# Nanobody replacements against an Acinetobacter alpha/beta hydrolase

Target, an alpha/beta hydrolase from an unclassified Acinetobacter (possibly a single domain): MPWIQKNAPAKVDSKKTVLLGSSLGGLSSAYLALENPNQISHVVPLSGSFWWQNAPTDLPNGMSKIIRDKTSQPKQHWFITANSYESSRNNNELSILETSPIVAADLKSKGHDVHYQSYIGGHSYAVWQVALQDALKHFFVHK

Starting nanobody, numbered sequentially rather than by an antibody scheme: QVQLQESGGGLVQPGGSLRLSCAASGTITDDSHFGWYRQAPGKERELVASIGRSDFEYYAESVEGRFTISRDNVKNTLYLQMNSLKPEDTAMYYCRDISRRSWGQGTQVTVSS

Modelled complex:
Amino acid sequence: MPWIQKNAPAKVDSKKTVLLGSSLGGLSSAYLALENPNQISHVVPLSGSFWWQNAPTDLPNGMSKIIRDKTSQPKQHWFITANSYESSRNNNELSILETSPIVAADLKSKGHDVHYQSYIGGHSYAVWQVALQDALKHFFVHK
Amino acid sequence: QVQLQESGGGLVQPGGSLRLSCAASGTITDDSHFGWYRQAPGKERELVASIGRSDFEYYAESVEGRFTISRDNVKNTLYLQMNSLKPEDTAMYYCRDISRRSWGQGTQVTVSS
């Protein structure tokens, strides 16, 4: 098999590992995926808490700093969601609805494959079930 | 410190169009995130559209397909093209440098027959 290993295409499916979470779990999933780009291929932050950790005055959040500080990384596939009623702010912090598209933009600027989808609804498991189904269809069902 | 000034608001009939402009006193760069917000009487200020790095655009569901955000980094200007306007689009519209949390003064849009 040495010749085949050198010269033939092995259709060894690259391991596709999906990391997903909602709210703080969405923030954590994004962070862990960026720290483990060779292990995590697909990421689904559902209503991620991207308002967490205030950034320097010229950045919207801490996640934007993390993404922008990354140098060349393997391309990952992102399905990022926020819900229409997730507009609450704490003091001068930004909301989930405001920060989720910002994280999507920053990831796209770094060469990631990014899909952003908003949903009608609140911070709830019912919406996240629908969003997760859409994410998996988006990633793994060919058009 | 960025100062923002909106213009282009006014009275328009339903189905009409307006183009809002937002002049920035500082340099607009590809690294900045900008947005248009609106506030109708008695309602919370809501994000309508935003534009970020790589010109990644976000639109609220209520305006998707009708509004277009854009920017001109040479002129330091952010735009909102509003087509097929409806009475429910009536609001004070604000430009925002989201990254720096800076607001403009607002421009009134009124959609009425």
């Amino acid at each position: 098999m040495p010749w085949i290993q050198k010269n033939a295409p092995a259709k060894v499916d690259s391991k596709k590992t999906v990391l997903l979470g909602s709210s703080l779990g969405g923030l954590s999933s994004a962070y862990l995926a960026l720290e483990n780009p060779n292990q995590i291929s697909h990421v689904v932050p559902l209503s991620g808490s991207f308002w967490w950790q205030n950034a320097p005055t010229d950045l919207p959040n801490g996640m934007s700093k993390i993404i922008r500080d990354k140098t060349s990384q393997p391309k990952q596939h992102w399905f990022i969601t926020a819900n229409s009623y997730e507009s609450s702010r704490n003091n001068n912090e930004l909301s989930i609805l405001e920060t989720s598209p910002i994280v999507a933009a920053d990831l796209k600027s770094k060469g990631h494959d990014v899909h952003y989808q908003s949903y009608i609804g609140g911070h709830s498991y019912a919406v996240w079930q629908v969003a997760l189904q859409d994410a998996l269809k988006h990633f793994f069902v060919h058009k | 410190q960025v100062q923002l000034q909106e213009s282009g608001g006014g009275l328009v009939q339903p189905g009409g169009s307006l183009r809002l402009s937002c002049a920035a006193s500082g340099t607009i760069t590809d690294d900045s995130h900008f947005g248009w917000y609106r506030q109708a009487p008695g309602k919370e200020r809501e994000l309508v559209a935003s534009i970020g790095r790589s010109d990644f655009e976000y639109y609220a569901e209520s305006v998707e397909g009708r509004f277009t955000i854009s920017r001109d980094n040479v002129k330091n200007t952010l735009y909102l093209q509003m087509n097929s306007l409806k009475p429910e689009d009536t609001a004070m519209y604000y430009c925002r440098d989201i990254s720096r949390r800076s607001w403009g003064q607002g421009t009134q849009v009124t959609v009425s027959s």

All structures and binding effects were computed, not measured.

## 1. Position 99, CDR3

The first mutant changed binder serine 99 to arginine. Ser99 only grazed the target loop from Thr57 to Pro60. The replacement was expected to weaken binding. No reliable pose emerged; a long, charged side chain may have fitted poorly beside this loop.

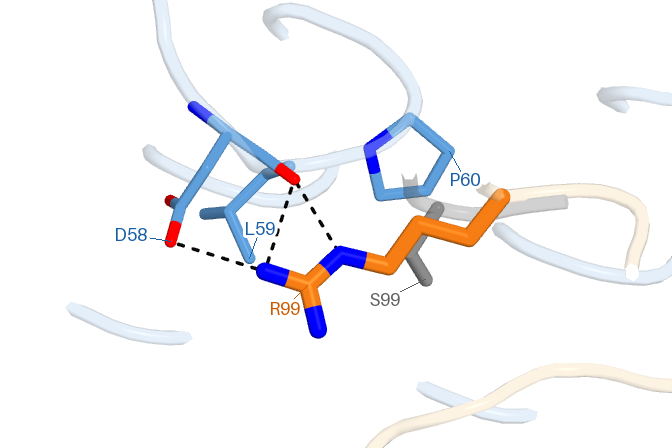
Serine 99 to arginine near target Asp58, Leu59 and Pro60, with the old side chain gray, the new one orange and target residues blue. Throughout, dashed lines are the polar contacts of just the one model drawn; the text goes by what most predictions agree on, which may be fewer bonds.

## 2. Position 98, CDR3

This mutant changed binder isoleucine 98 to lysine. Ile98 rested against target Leu94 and Ile102. The predicted effect on binding, judged against the baseline, was a large reduction. The complex could not be modelled confidently, plausibly because a charge suited this hydrophobic patch badly.

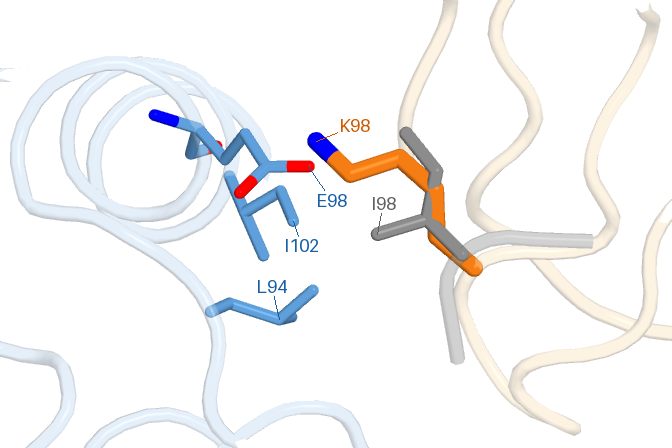
Isoleucine 98 to lysine, laid onto the baseline pose, with target Leu94, Glu98 and Ile102.

## 3. Position 33, CDR1

Binder His33 lay against target Ile102. With histidine 33 to aspartate, predicted binding was enhanced, and the mutant became the baseline.

Asp33 kept the Ile102 contact and formed a salt bridge with target Arg68. That pairing probably outweighed the nearby negative charge of target Asp106. Elsewhere, binder Ser99 settled against target Leu59, while binder Arg53 lost its hydrogen bond to target Ser109.

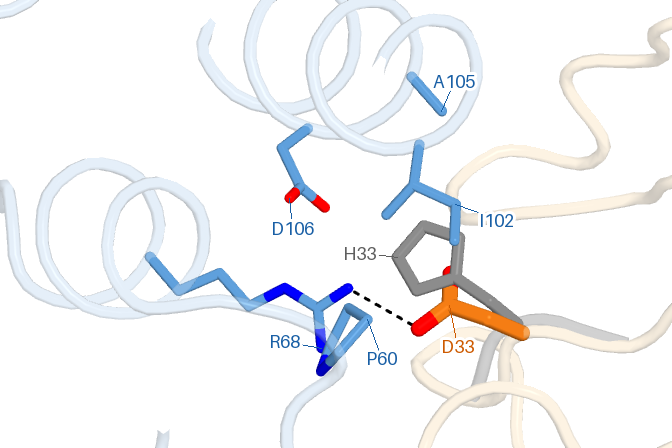
Histidine 33 to aspartate, with target Arg68, Ile102 and Asp106.

## 4. Position 101, CDR3

Next came binder arginine 101 to tyrosine. On the target, Arg101 hydrogen-bonded to the Leu59 and Pro60 backbone, touched Pro60 and Leu94, and formed a salt bridge with Glu93. The replacement was expected to weaken binding greatly.

Tyr101 kept Leu94 and hydrogen-bonded to target Gln53, but the backbone bonds and salt bridge disappeared. Binder Ser99 and Arg100 also lost their packing on the target loop, suggesting that arginine had anchored this stretch of CDR3.

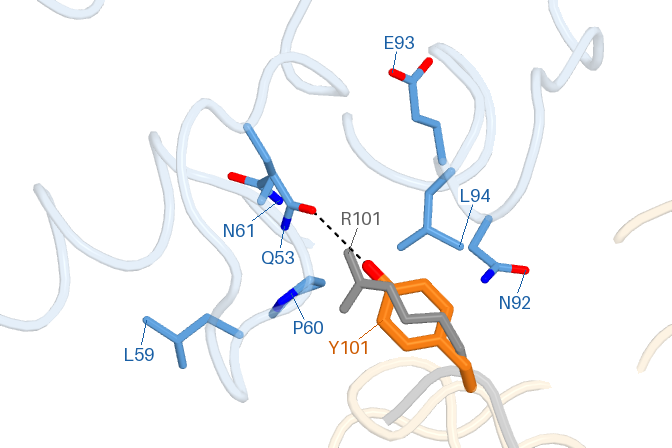
Arginine 101 to tyrosine, with target Gln53, Leu59, Pro60, Glu93 and Leu94.

## 5. Position 54, CDR2

This mutant changed binder serine 54 to alanine. Ser54 made only marginal contact with target Ser109. The computed effect on binding was an improvement, and Ala54 joined Asp33 in the baseline. Alanine packed against Ser109, probably because a small methyl group could sit close to the helix without burying a hydroxyl.

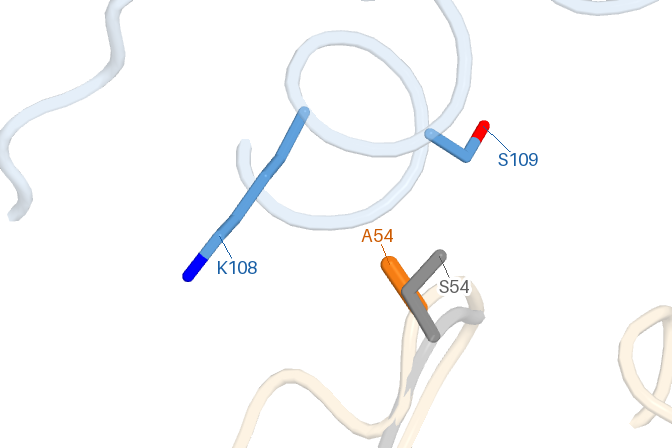
Serine 54 to alanine, with target Lys108 and Ser109.

## 6. Position 98, CDR3

Binder Ile98 still contacted target Leu94 and Ile102. With isoleucine 98 to phenylalanine, predicted binding was diminished.

The ring kept both partners and reached target Glu98. Binder Arg53, Tyr58 and Arg96 gained contacts, while binder Arg101 lost target Leu94. The added contacts did not explain the decline, though the bulkier ring may have disturbed its neighbors.

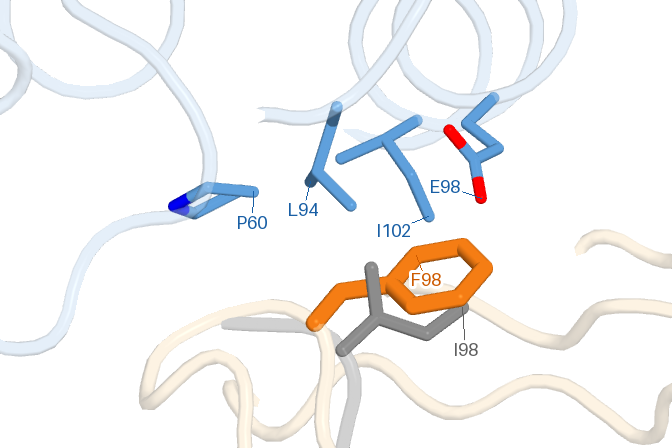
Isoleucine 98 to phenylalanine, with target Leu94, Glu98 and Ile102.

## 7. Position 56, CDR2

The replacement here was binder phenylalanine 56 to tyrosine. Phe56 nestled against target Ala104, Ala105, Lys108 and Tyr116. The change was expected to weaken binding. Tyr56 retained Ala105 and Lys108 but lost Ala104 and Tyr116, so the added hydroxyl probably kept the ring from seating between helix and strand.

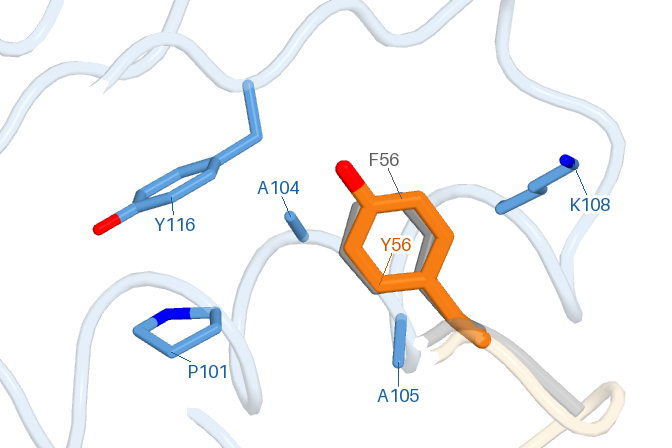
Phenylalanine 56 to tyrosine, with target Ala104, Ala105, Lys108 and Tyr116.

## 8. Position 98, CDR3

This mutant changed binder isoleucine 98 to serine, at the contact with target Leu94 and Ile102. The predicted effect was a large reduction in binding, and no dependable pose was found. Serine was presumably too small and polar to cover the patch. Taken with lysine and phenylalanine, it pointed to a preference for a medium-sized aliphatic side chain.

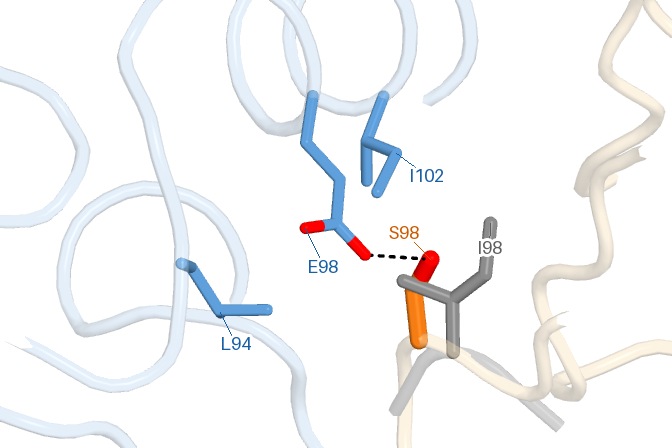
Isoleucine 98 to serine, with target Leu94, Glu98 and Ile102.

## 9. Position 53, CDR2

Binder Arg53 lay against target Arg68 and Ser109, close to the positive charges of Arg68 and Lys110. With arginine 53 to serine, predicted binding was sharply diminished.

Ser53 touched target Ala105 and hydrogen-bonded to Asp106, but gave up the original packing. The long arginine's surface contact apparently mattered more than its charge repulsion.

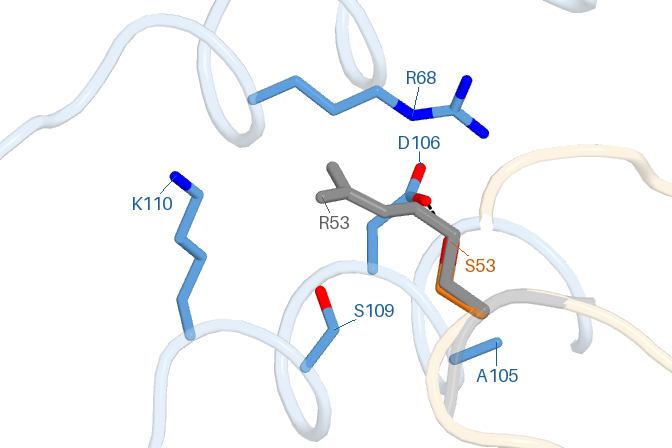
Arginine 53 to serine, with target Arg68, Ala105, Asp106, Ser109 and Lys110.

## 10. Position 33, CDR1

This mutant changed binder aspartate 33 to glutamine. Asp33 paired with target Arg68 and touched Ile102, near Asp106. The replacement was expected to weaken binding substantially.

Neutral Gln33 kept Ile102 but lost the salt bridge, the likely main cost. Binder Leu47, Ile98 and Ser99 also lost packing, although binder Tyr58 gained target Ser118.

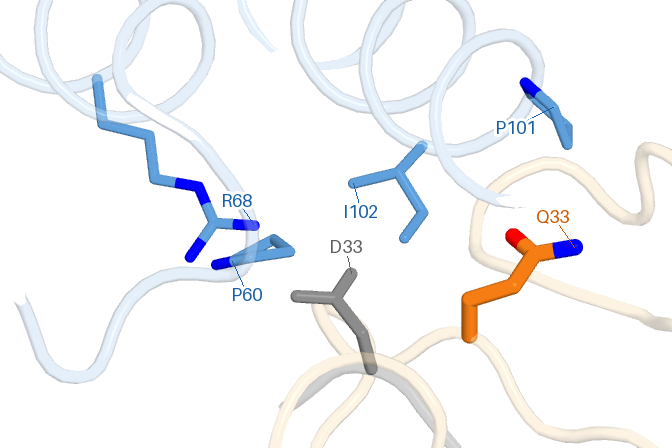
Aspartate 33 to glutamine, with target Arg68, Pro101 and Ile102.

## 11. Position 54, CDR2

Next was binder alanine 54 to asparagine. Ala54 sat against target Ser109. The computed effect on binding was a large reduction. Asn54 still touched Ser109, but binder Ile98 lost target Ile102. The larger polar group may have shifted the nanobody, consistent with alanine's advantage over serine.

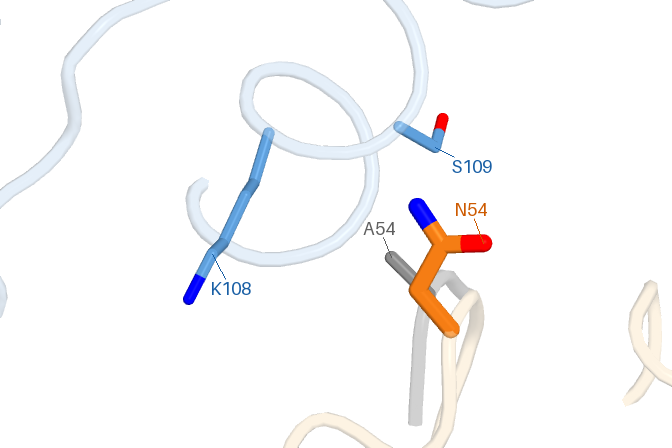
Alanine 54 to asparagine, with target Lys108 and Ser109.

## 12. Position 33, CDR1

Binder Asp33 still bridged to target Arg68 and contacted Ile102. With aspartate 33 to glutamate, predicted binding was greatly diminished.

Glu33 touched Ile102 but made no salt bridge despite its charge, and binder Ser99 lost target Leu59. Together with glutamine, this suggested that the site needed both a negative charge and aspartate's shorter reach.

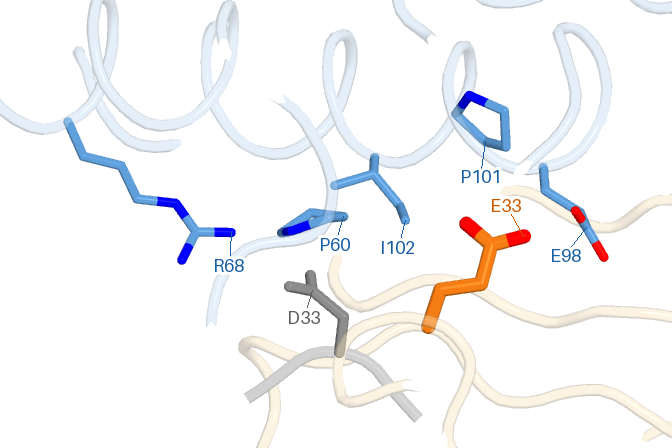
Aspartate 33 to glutamate, with target Arg68, Glu98 and Ile102.

## 13. Position 58, CDR2

This mutant changed binder tyrosine 58 to phenylalanine. Tyr58 leaned on target Pro101 and Tyr116. The replacement was expected to leave binding about as it was, and it was not kept. Phe58 retained both contacts and added target Leu97, so the hydroxyl seemed to contribute little.

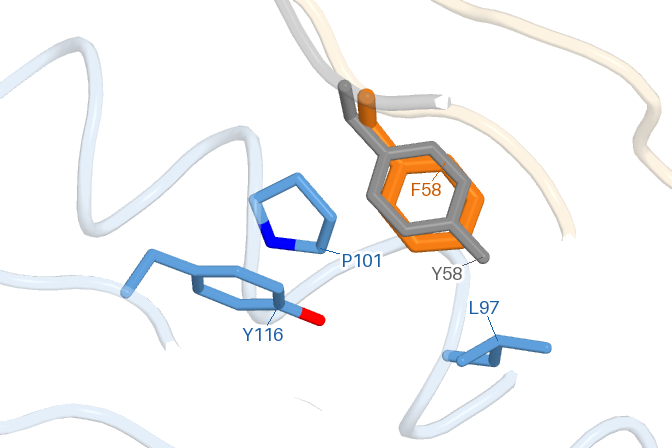
Tyrosine 58 to phenylalanine, with target Leu97, Pro101 and Tyr116.

## 14. Position 96, CDR3

The replacement was binder arginine 96 to tyrosine. Arg96 formed a salt bridge with target Glu98, despite lying near target Arg89. The predicted effect on binding was a large reduction. The mutant had no trustworthy pose, probably because a neutral ring could not supply the charge pairing with Glu98.

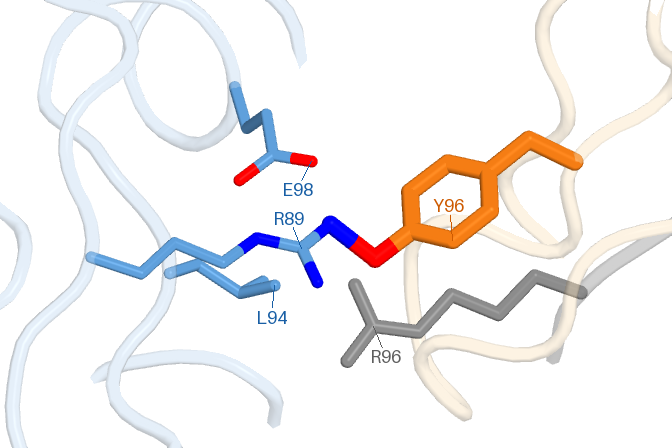
Arginine 96 to tyrosine, with target Arg89, Leu94 and Glu98.

## 15. Position 100, CDR3

Binder Arg100 rested on target Asp58. With arginine 100 to lysine, predicted binding was preserved, and the baseline stayed unchanged. Lys100 made the same contact, suggesting that either long, positive side chain served here.

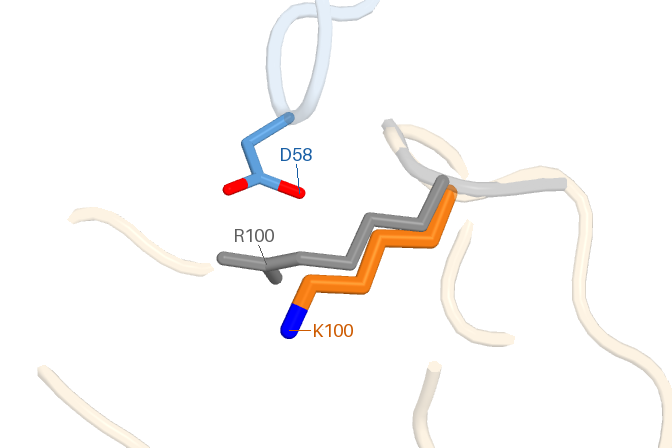
Arginine 100 to lysine, with target Asp58.

## 16. Position 58, CDR2

This mutant changed binder tyrosine 58 to alanine, at the contact with target Pro101 and Tyr116. The replacement was expected to improve binding and entered the baseline.

Ala58 kept both partners. Binder Tyr59 and Glu61 gained backbone hydrogen bonds to target Ser118, and binder Phe56 reached target Val114. Removing the ring, which phenylalanine had retained, probably let this segment approach the target strand. That apparently outweighed losing binder Asp31's backbone bond to target Arg68 and binder Ser99's packing on target Leu59.

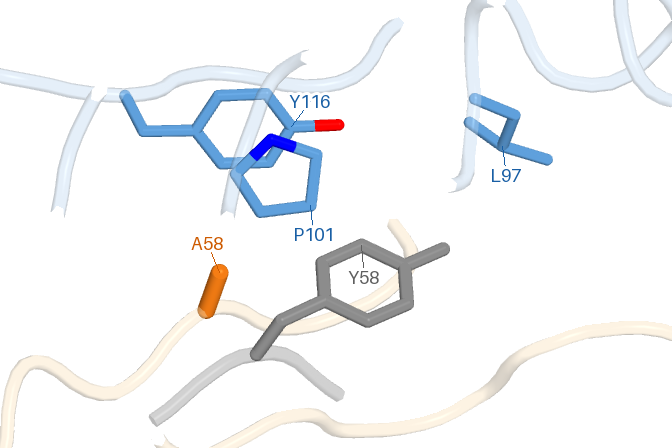
Tyrosine 58 to alanine, with target Leu97, Pro101 and Tyr116.

## 17. Position 29, CDR1

Next came binder threonine 29 to serine. Thr29 had no stable contact with the target. The computed effect on binding was neutral, and the replacement was not adopted. Ser29 also stayed clear of the target, which likely explained the indifference.

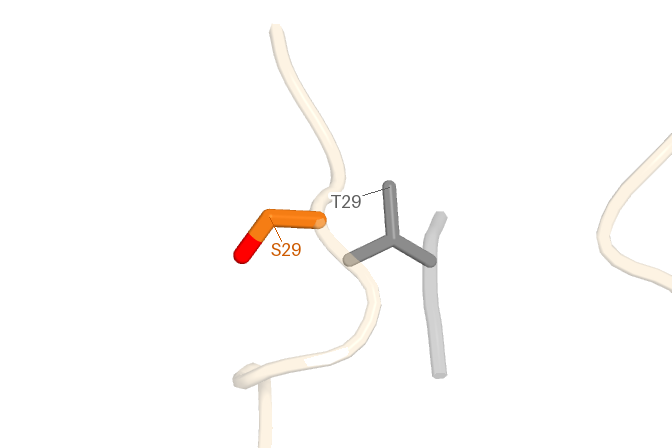
Threonine 29 to serine, with no target residue close enough to draw.

## 18. Position 99, CDR3

Binder Ser99 brushed the target loop from Thr57 to Pro60. With serine 99 to threonine, predicted binding was preserved, and serine was retained. Thr99 only skimmed target Asp58 and Pro60. This position seemed to tolerate a small side chain, unlike the earlier arginine.

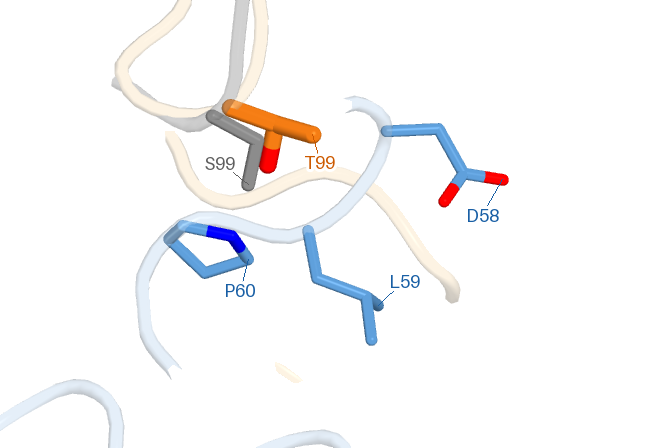
Serine 99 to threonine, with target Asp58, Leu59 and Pro60.

## The final design and what the target favored

The best design carried histidine 33 to aspartate, serine 54 to alanine and tyrosine 58 to alanine. It had a confidently modelled interface and was predicted to bind far better than the starting nanobody.

Final sequence: QVQLQESGGGLVQPGGSLRLSCAASGTITDDSDFGWYRQAPGKERELVASIGRADFEAYAESVEGRFTISRDNVKNTLYLQMNSLKPEDTAMYYCRDISRRSWGQGTQVTVSS

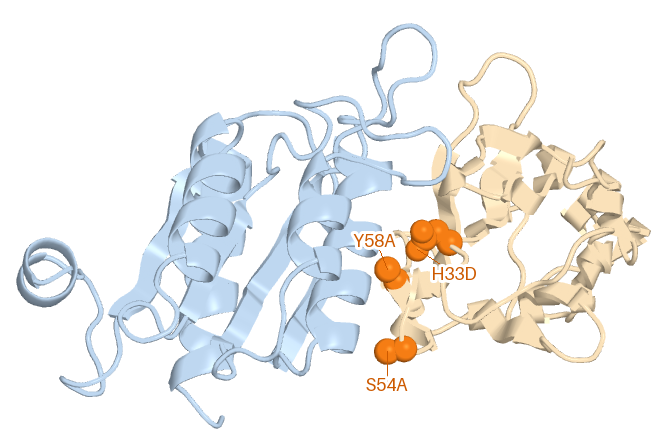
The whole final complex, with the target pale blue, the binder pale orange and the changed side chains as orange spheres.

The predictions favored specific polar anchors: a short acid at binder position 33 for target Arg68, arginine at 96 for target Glu98, and arginine at 101 for the target's loop backbone, finally at Leu59 and Asn92. Binder Arg53 was worth keeping despite its positive neighbors. Binder Tyr37 and Leu47 also contacted target Glu98 but were never varied.

For packing, the models preferred isoleucine at binder position 98 against target Leu94 and Ile102, and phenylalanine at 56 between the target helix and Tyr116. They favored alanine at 54 and 58, where small side chains appeared to allow a closer approach. Conservative replacements at binder positions 29, 99 and 100 made little predicted difference.

The predictions argued against lengthening or neutralizing binder Asp33, removing the arginines at 53, 96 or 101, and adding a hydroxyl at 56. They also disfavored polar or aromatic side chains at 98, asparagine at 54 and arginine at 99.